Engineer: What is the starting design, and how does it sit?

Analyst: It is an antibody Fv against the small subunit of molybdopterin converting factor from Desulfosporosinus. All structures and binding effects here are computed, not measured.

Target: MGSPIRNGGHIRLAIETLKGETDVRVTIKLFATFRDGRFKVEERELSEGTCVLDIIQPLNIKPEEIAICLLNGKDAKEHTVLKDGDTLALFPPVGGG

Starting Fv: VH: EVQLVESGGGLVQPGGSLRLSCAASGYTFTDYDIHWVRQAPGKGLEWIGGIDTYNGDTIFSPKFKGRFTISADTSKNTAYLQMNSLRAEDTAVYYCARTGGSHMFAYWGQGTLVTVSS VL: DIQMTQSPSSLSASVGDRVTITCRASSSDYYSIFHWYQQKPGKAPKLLIYSTDNLKSGVPSRFSGSRSGTDFTLTISSLQPEDFATYYCQQHNYLTGLSTFGQGTKVEIK

Backbone model:
């Protein structure tokens, strides 16, 4: 029916005072229209195993809306797992193709 | 430390009802989904369903729709599995699990036994 | 519904052996993601490998995962006495929200 149950939790993780599991710190960069109502660049602490799908679902970005997905400057896929220190960059299609 | 503790298992007659609890601690409850998985004696793992603790949305294996419901009380950091019209085939250890990245079941409780017997 | 079929159902092996367990998904798409769990008698399952081939922190490097099409493989490169357990694969689909476990493979040490 509506939005399916989220896959690994919300992007907003627990604050720094309580660390009970292995966390990864990643930088998320959004470009062009992906920035509208969102952000340009954010650094997040995420749980181990976080993948691109885990990032884009709470942002209301569908995989098919992404023209270029770069992890540390290299092409990445929906299931690509993020590691500590990674930078994820997401680009929508340019207008009109 | 992340901990999940199931409770509420026990002996129940066929046709009866039982509510299991999954008390969570050591993390922000609404940040992660809770799922229920059962295991009949000597059998494999069987996924029942889960709940998005932030918005209350649930999902169920097609096998379990109609008899089981899942809920959560964010004021108590607790998820629930309500089981109705129980049958002998529902005899199992019931686990709750919290998700991690990639929707892995990163943390598990130790389970609670439900025995459905006349 | 997606089915996850593990083979073998059980096996016996000696310490030091290479063990391979296979899980076949009846279908998958690019919303599908795959994990492996270990369960010892009387205990809850424990995650070993997530997203096909990523080793969970704290899991020994003798465990590895791989994929060929819809066939997923868990390998233990040199079986140890503590690896006596039952192993389960799992598929999750991000679009439907559905998860499915394989039926399990019991590893007995000879």

Numbering is sequential along each chain. H: and L: mark the heavy and light chains; unprefixed residues are the target's. CDR-H3 hydrogen-bonds to the S47–G49 loop and pairs with E21. The light chain covers E48, E78–K83 and the helical residues L53, D54, Q57, P63 and E64.

Engineer: What about H:T30S with L:Y94K?

Analyst: H:T30 has no steady contact, while L:Y94, in CDR-L3, rests on L53 and D54 and hydrogen-bonds to D54 and Q57. The variant is predicted to be strongly deleterious. No reliable pose emerges; losing the ring is a plausible cause, though neither swap is isolated.

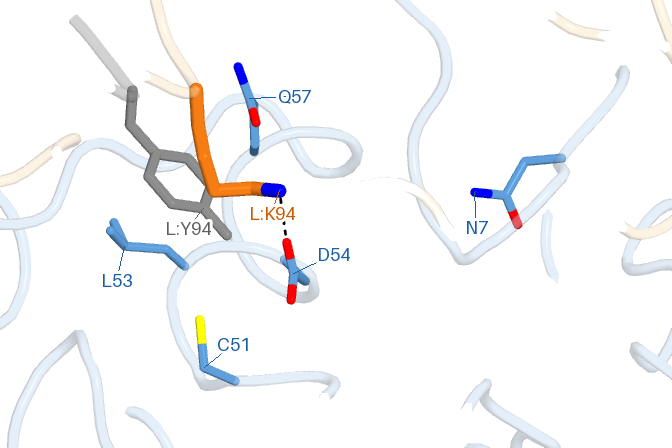
L:Y94K near L53, D54 and Q57, with the old side chain gray, the new one orange and target residues blue. Here and below, any dashes link polar atoms that lie close in one sampled model; the text follows the consensus of the predictions, so the two can differ.

Engineer: And H:D31Y with H:T99S?

Analyst: H:D31 grazes G9, and H:T99 has no lasting contact. The pair is predicted to be strongly deleterious, leaving the pose uncertain. Such sparse contacts don't explain why.

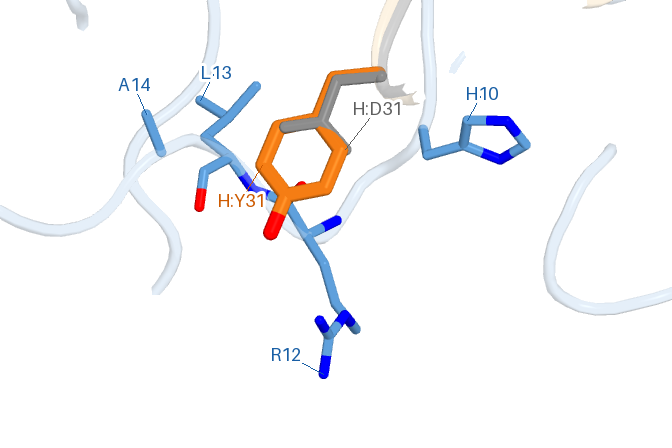
H:D31Y laid onto the earlier pose, near H10, R12 and L13.

Engineer: How do L:Y30K and L:T52F fare?

Analyst: L:Y30, in CDR-L1, lies against E78, with a backbone hydrogen bond to H79. L:T52, in CDR-L2, makes no steady contact. Together the swaps are predicted to be beneficial, making this the current lead. The pose shifts: L:K30 lies against P63 and E78, L:F52 meets H79, L:S51 bonds to H79's backbone and L:I33 reaches L53, while H:M104 and H:Y107 lose packing. Lysine near an acid and a ring against histidine could both help.

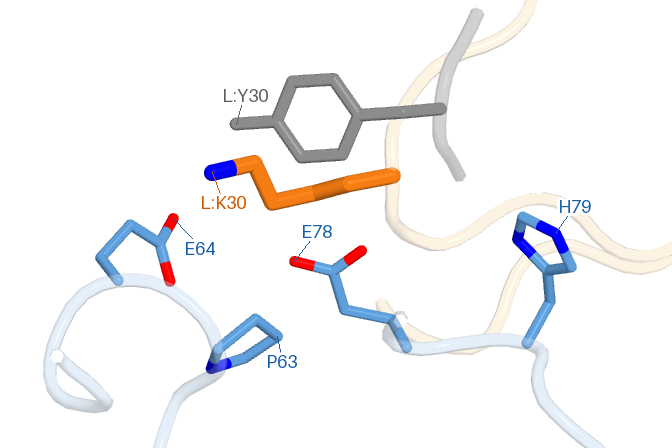
L:Y30K near P63, E64, E78 and H79.

Engineer: What does H:S102Y do?

Analyst: H:S102, in CDR-H3, hydrogen-bonds twice to G49's backbone and, through its own backbone, to D54. The swap is predicted to be strongly deleterious. No dependable pose remains, probably because a ring cannot fit where serine approaches the backbone so closely.

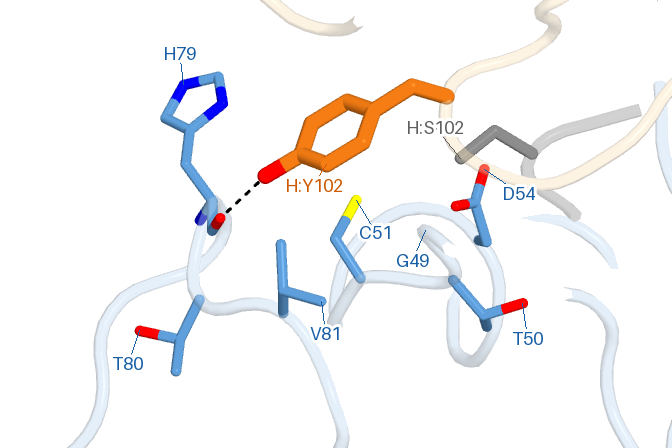
H:S102Y near G49, C51 and D54.

Engineer: And H:A106R with L:F34L?

Analyst: Neither original residue steadily touches the target. This variant is predicted to be beneficial and becomes the current lead. H:R106 forms salt bridges with E21 and E48, while L:L34 stays out of contact. In the shifted pose, L:K56 loses E48 and L:I33 loses L53. Bridging two acids is the likelier source of the gain, though the swaps come together.

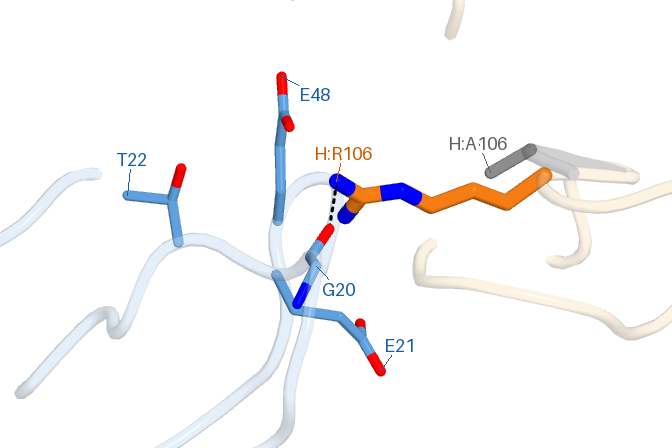
H:A106R near E21 and E48.

Engineer: What about L:Y50D with L:N54I?

Analyst: Framework residue L:Y50 covers E48, G49 and V81 and hydrogen-bonds to E48; L:N54 touches V81. The prediction is strongly deleterious, with no trustworthy pose. Aspartate may both give up packing and repel E48, but the isoleucine could contribute.

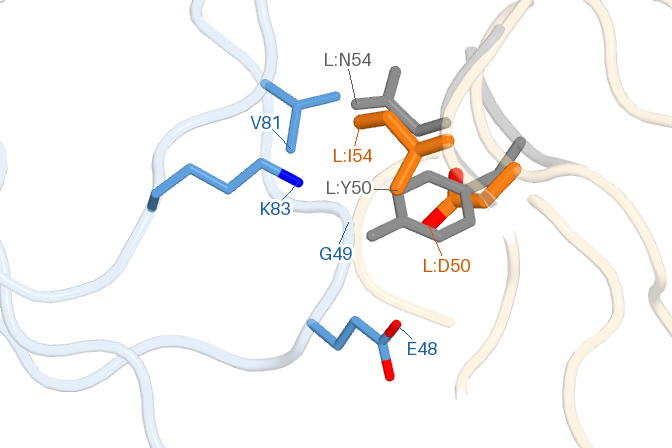
L:Y50D and L:N54I laid onto the earlier pose, near E48, G49 and V81.

Engineer: And H:Y54W with L:I33Y?

Analyst: H:Y54 rests on R6, and L:I33 on H79. Enlarging both is predicted to be strongly deleterious. H:W54 meets R12, and L:Y33 touches C51, L53 and H79 and bonds to the E78 and H79 backbones. However, L:K30 loses P63 and E78, and H:T30 loses a bond to R6. The added bulk may displace useful neighbors.

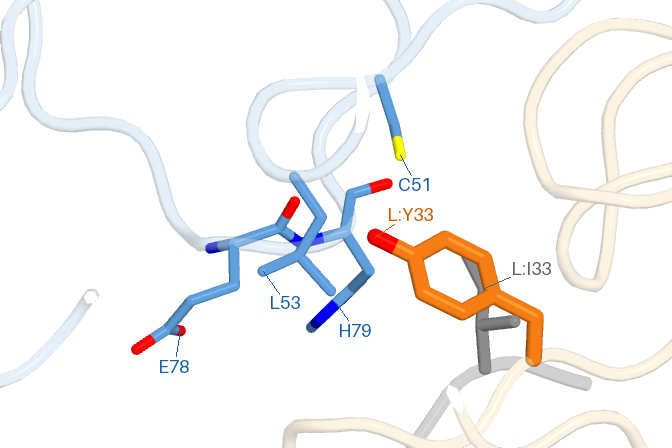
L:I33Y near C51, L53, E78 and H79.

Engineer: How about L:K30R with L:F52I?

Analyst: L:K30 lies against P63 and E78, and L:F52 against H79. The variant is predicted to be neutral, so the current lead stays. Both replacements keep that packing, and arginine adds an E78 salt bridge and a bond to P63's backbone. H:R106 loses its E21 bridge, perhaps offsetting those gains.

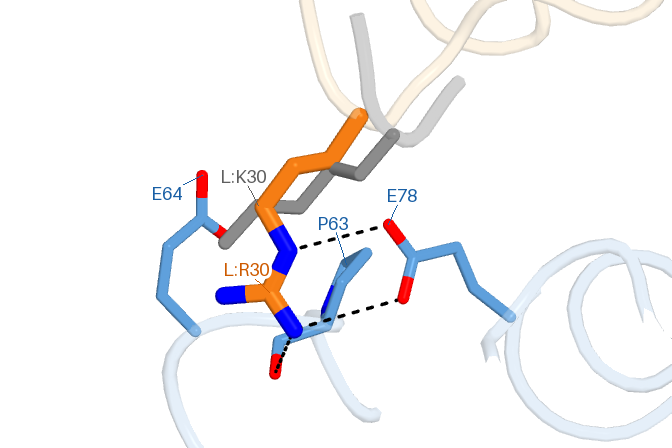
L:K30R near P63, E64 and E78.

Engineer: And H:G26Q with L:Y31F?

Analyst: H:G26 brushes K19, while L:Y31 lies on P63 and E64 and hydrogen-bonds to E64. These swaps are predicted to be deleterious. Glutamine still only brushes K19, phenylalanine keeps just P63, and the pose moves, taking L:K30 off P63. The missing hydroxyl is the likelier cause.

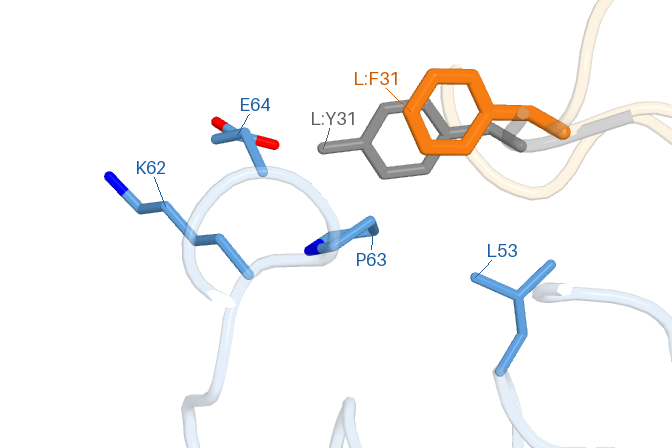
L:Y31F near P63 and E64.

Engineer: What does H:Y32H do?

Analyst: H:Y32, in CDR-H1, sits against L18 and S47. This swap is predicted to be beneficial and joins the current lead. Histidine only skims N7, E21 and S47, and H:T30 and H:Y54 lose R6. A smaller ring might fit more easily, but the contacts don't explain the gain.

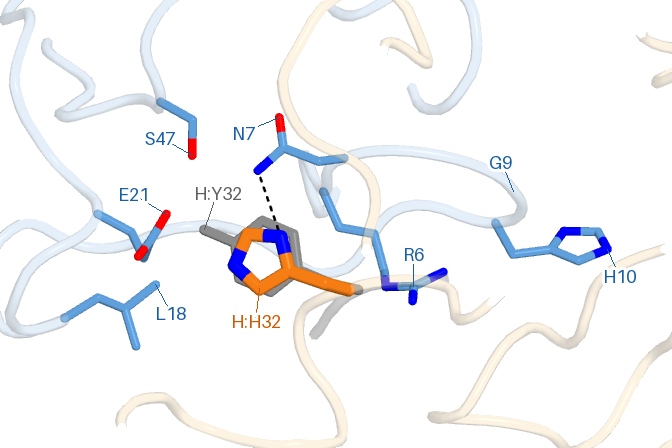
H:Y32H near N7, L18, E21 and S47.

Engineer: And H:D31T with H:Y54D?

Analyst: H:D31 grazes R12 and L18, and H:Y54 now rests on R12. The predicted effect is neutral. The pose shifts, threonine skims E16–L18, and aspartate makes no steady contact, suggesting that the R12 packing is dispensable.

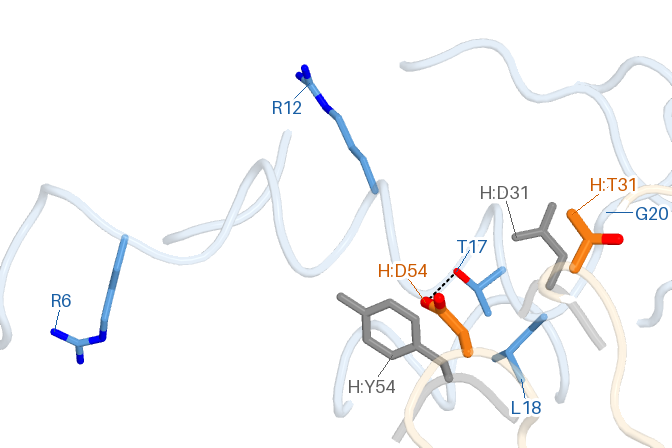
H:D31T and H:Y54D near R6, R12 and L18.

Engineer: What if H:D31T comes with H:T53P?

Analyst: H:D31 has those same glancing contacts, and H:T53 has no steady partner. This too is predicted to be neutral. Neither replacement engages the target, although H:H32 gains a bond to S47. Both positions seem peripheral.

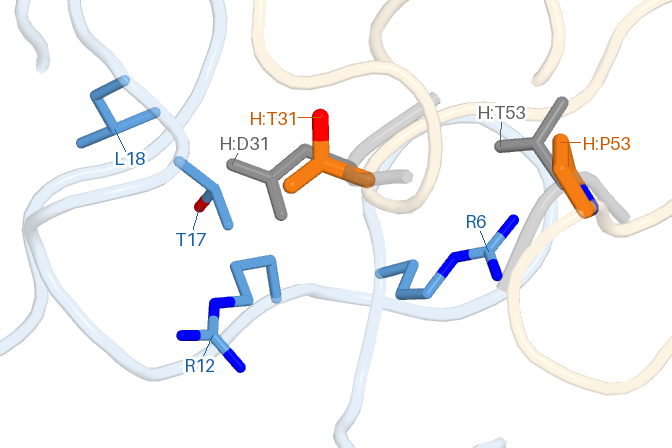
H:D31T and H:T53P near R6, R12 and L18.

Engineer: And H:R98S with L:Y50I?

Analyst: H:R98 forms a salt bridge with E21, and L:Y50 now covers G49 and V81. The combination is predicted to be neutral. Serine loses the bridge, isoleucine keeps only G49, and L:I33 reaches C51 as the pose shifts. H:R106 may be enough for E21, and a hydrophobic side chain enough at L:50.

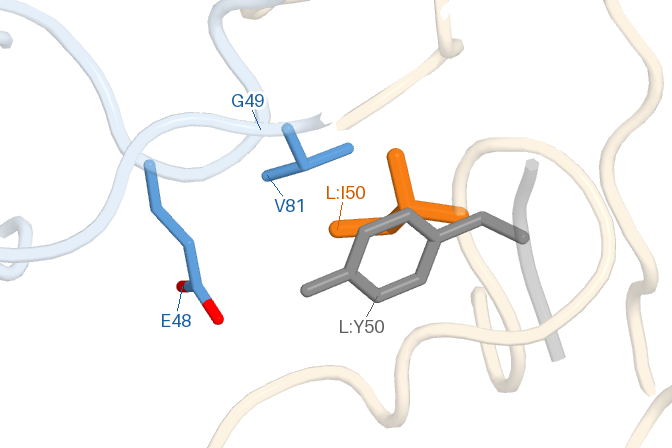
L:Y50I near E48, G49 and V81.

Engineer: How about L:Y50F with L:Y94Q?

Analyst: L:Y50 covers G49 and V81, and L:Y94 still holds L53, D54 and Q57. The variant is predicted to be strongly deleterious. Phenylalanine keeps its packing and adds E48, but glutamine retains only L53, and L:Y31 loses packing on E64. That points toward L:Y94Q, without isolating it.

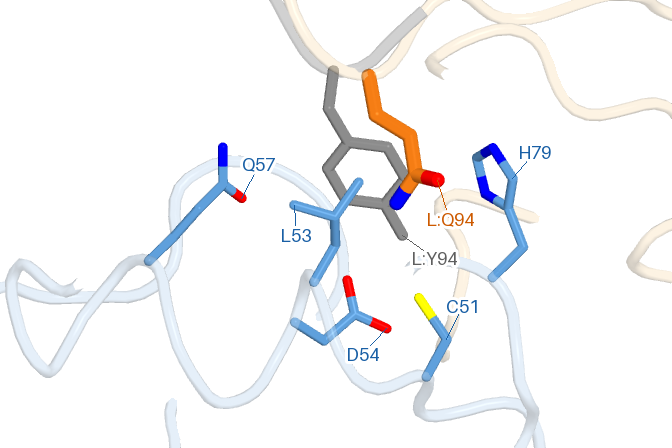
L:Y94Q near L53, D54 and Q57.

Engineer: And H:T53G with L:Y94R?

Analyst: H:T53 has no steady contact, while L:Y94 grips that same helix. The pair is predicted to be strongly deleterious. Glycine makes no contact, and arginine packs on L53, forms a D54 salt bridge and bonds to Q57. Yet the pose shifts, costing L:Y31 its E64 packing and L:I33 its H79 contact. Tyrosine's shape may matter more than charge pairing, though glycine could also loosen CDR-H2.

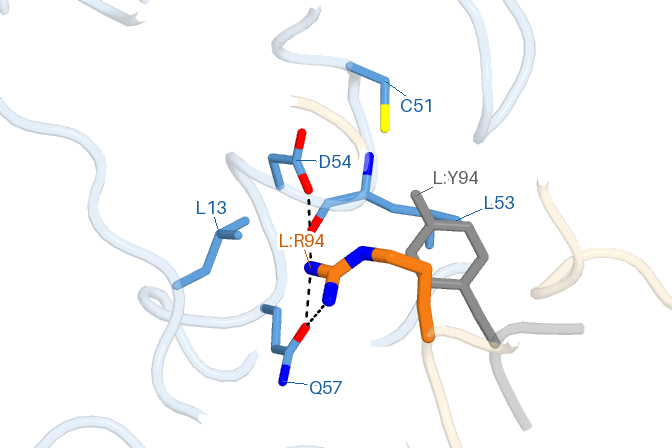
L:Y94R near L53, D54 and Q57.

Engineer: Which design is best overall?

Analyst: The current lead, carrying H:Y32H, H:A106R, L:Y30K, L:F34L and L:T52F. It is predicted to be far better than the start, with a confidently modelled interface.

Final Fv: VH: EVQLVESGGGLVQPGGSLRLSCAASGYTFTDHDIHWVRQAPGKGLEWIGGIDTYNGDTIFSPKFKGRFTISADTSKNTAYLQMNSLRAEDTAVYYCARTGGSHMFRYWGQGTLVTVSS VL: DIQMTQSPSSLSASVGDRVTITCRASSSDKYSILHWYQQKPGKAPKLLIYSFDNLKSGVPSRFSGSRSGTDFTLTISSLQPEDFATYYCQQHNYLTGLSTFGQGTKVEIK

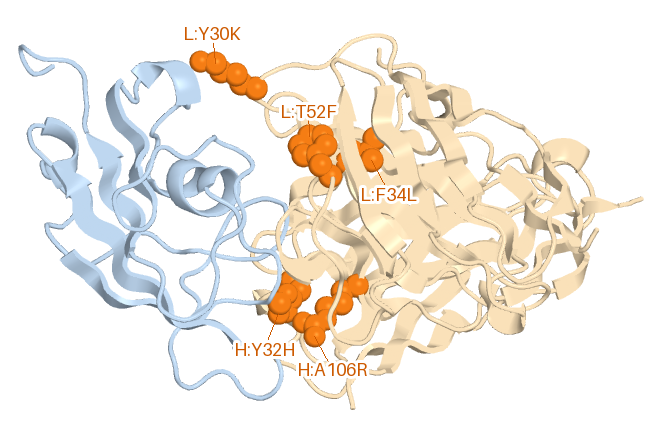
The final complex, with the target pale blue, the binder pale orange and changed side chains as orange spheres.

Engineer: What does this target want from a binder?

Analyst: The predictions favor a small hydrogen-bonding serine at H:102 against G49, tyrosine at L:94 on the L53–Q57 helix, and tyrosine at L:31 for E64. They favor arginine at H:106 between E21 and E48, a basic residue at L:30 near E78, and hydrophobic side chains at L:50 on G49 and L:52 on H79. At H:32, histidine is preferred to tyrosine.

They argue against bulk at H:102 and, less certainly because those swaps come in pairs, against large rings at L:33 or H:31, an acid at L:50, and flexible polar replacements at L:94. Extra contacts do not guarantee better predicted binding, especially when neighbors lose theirs.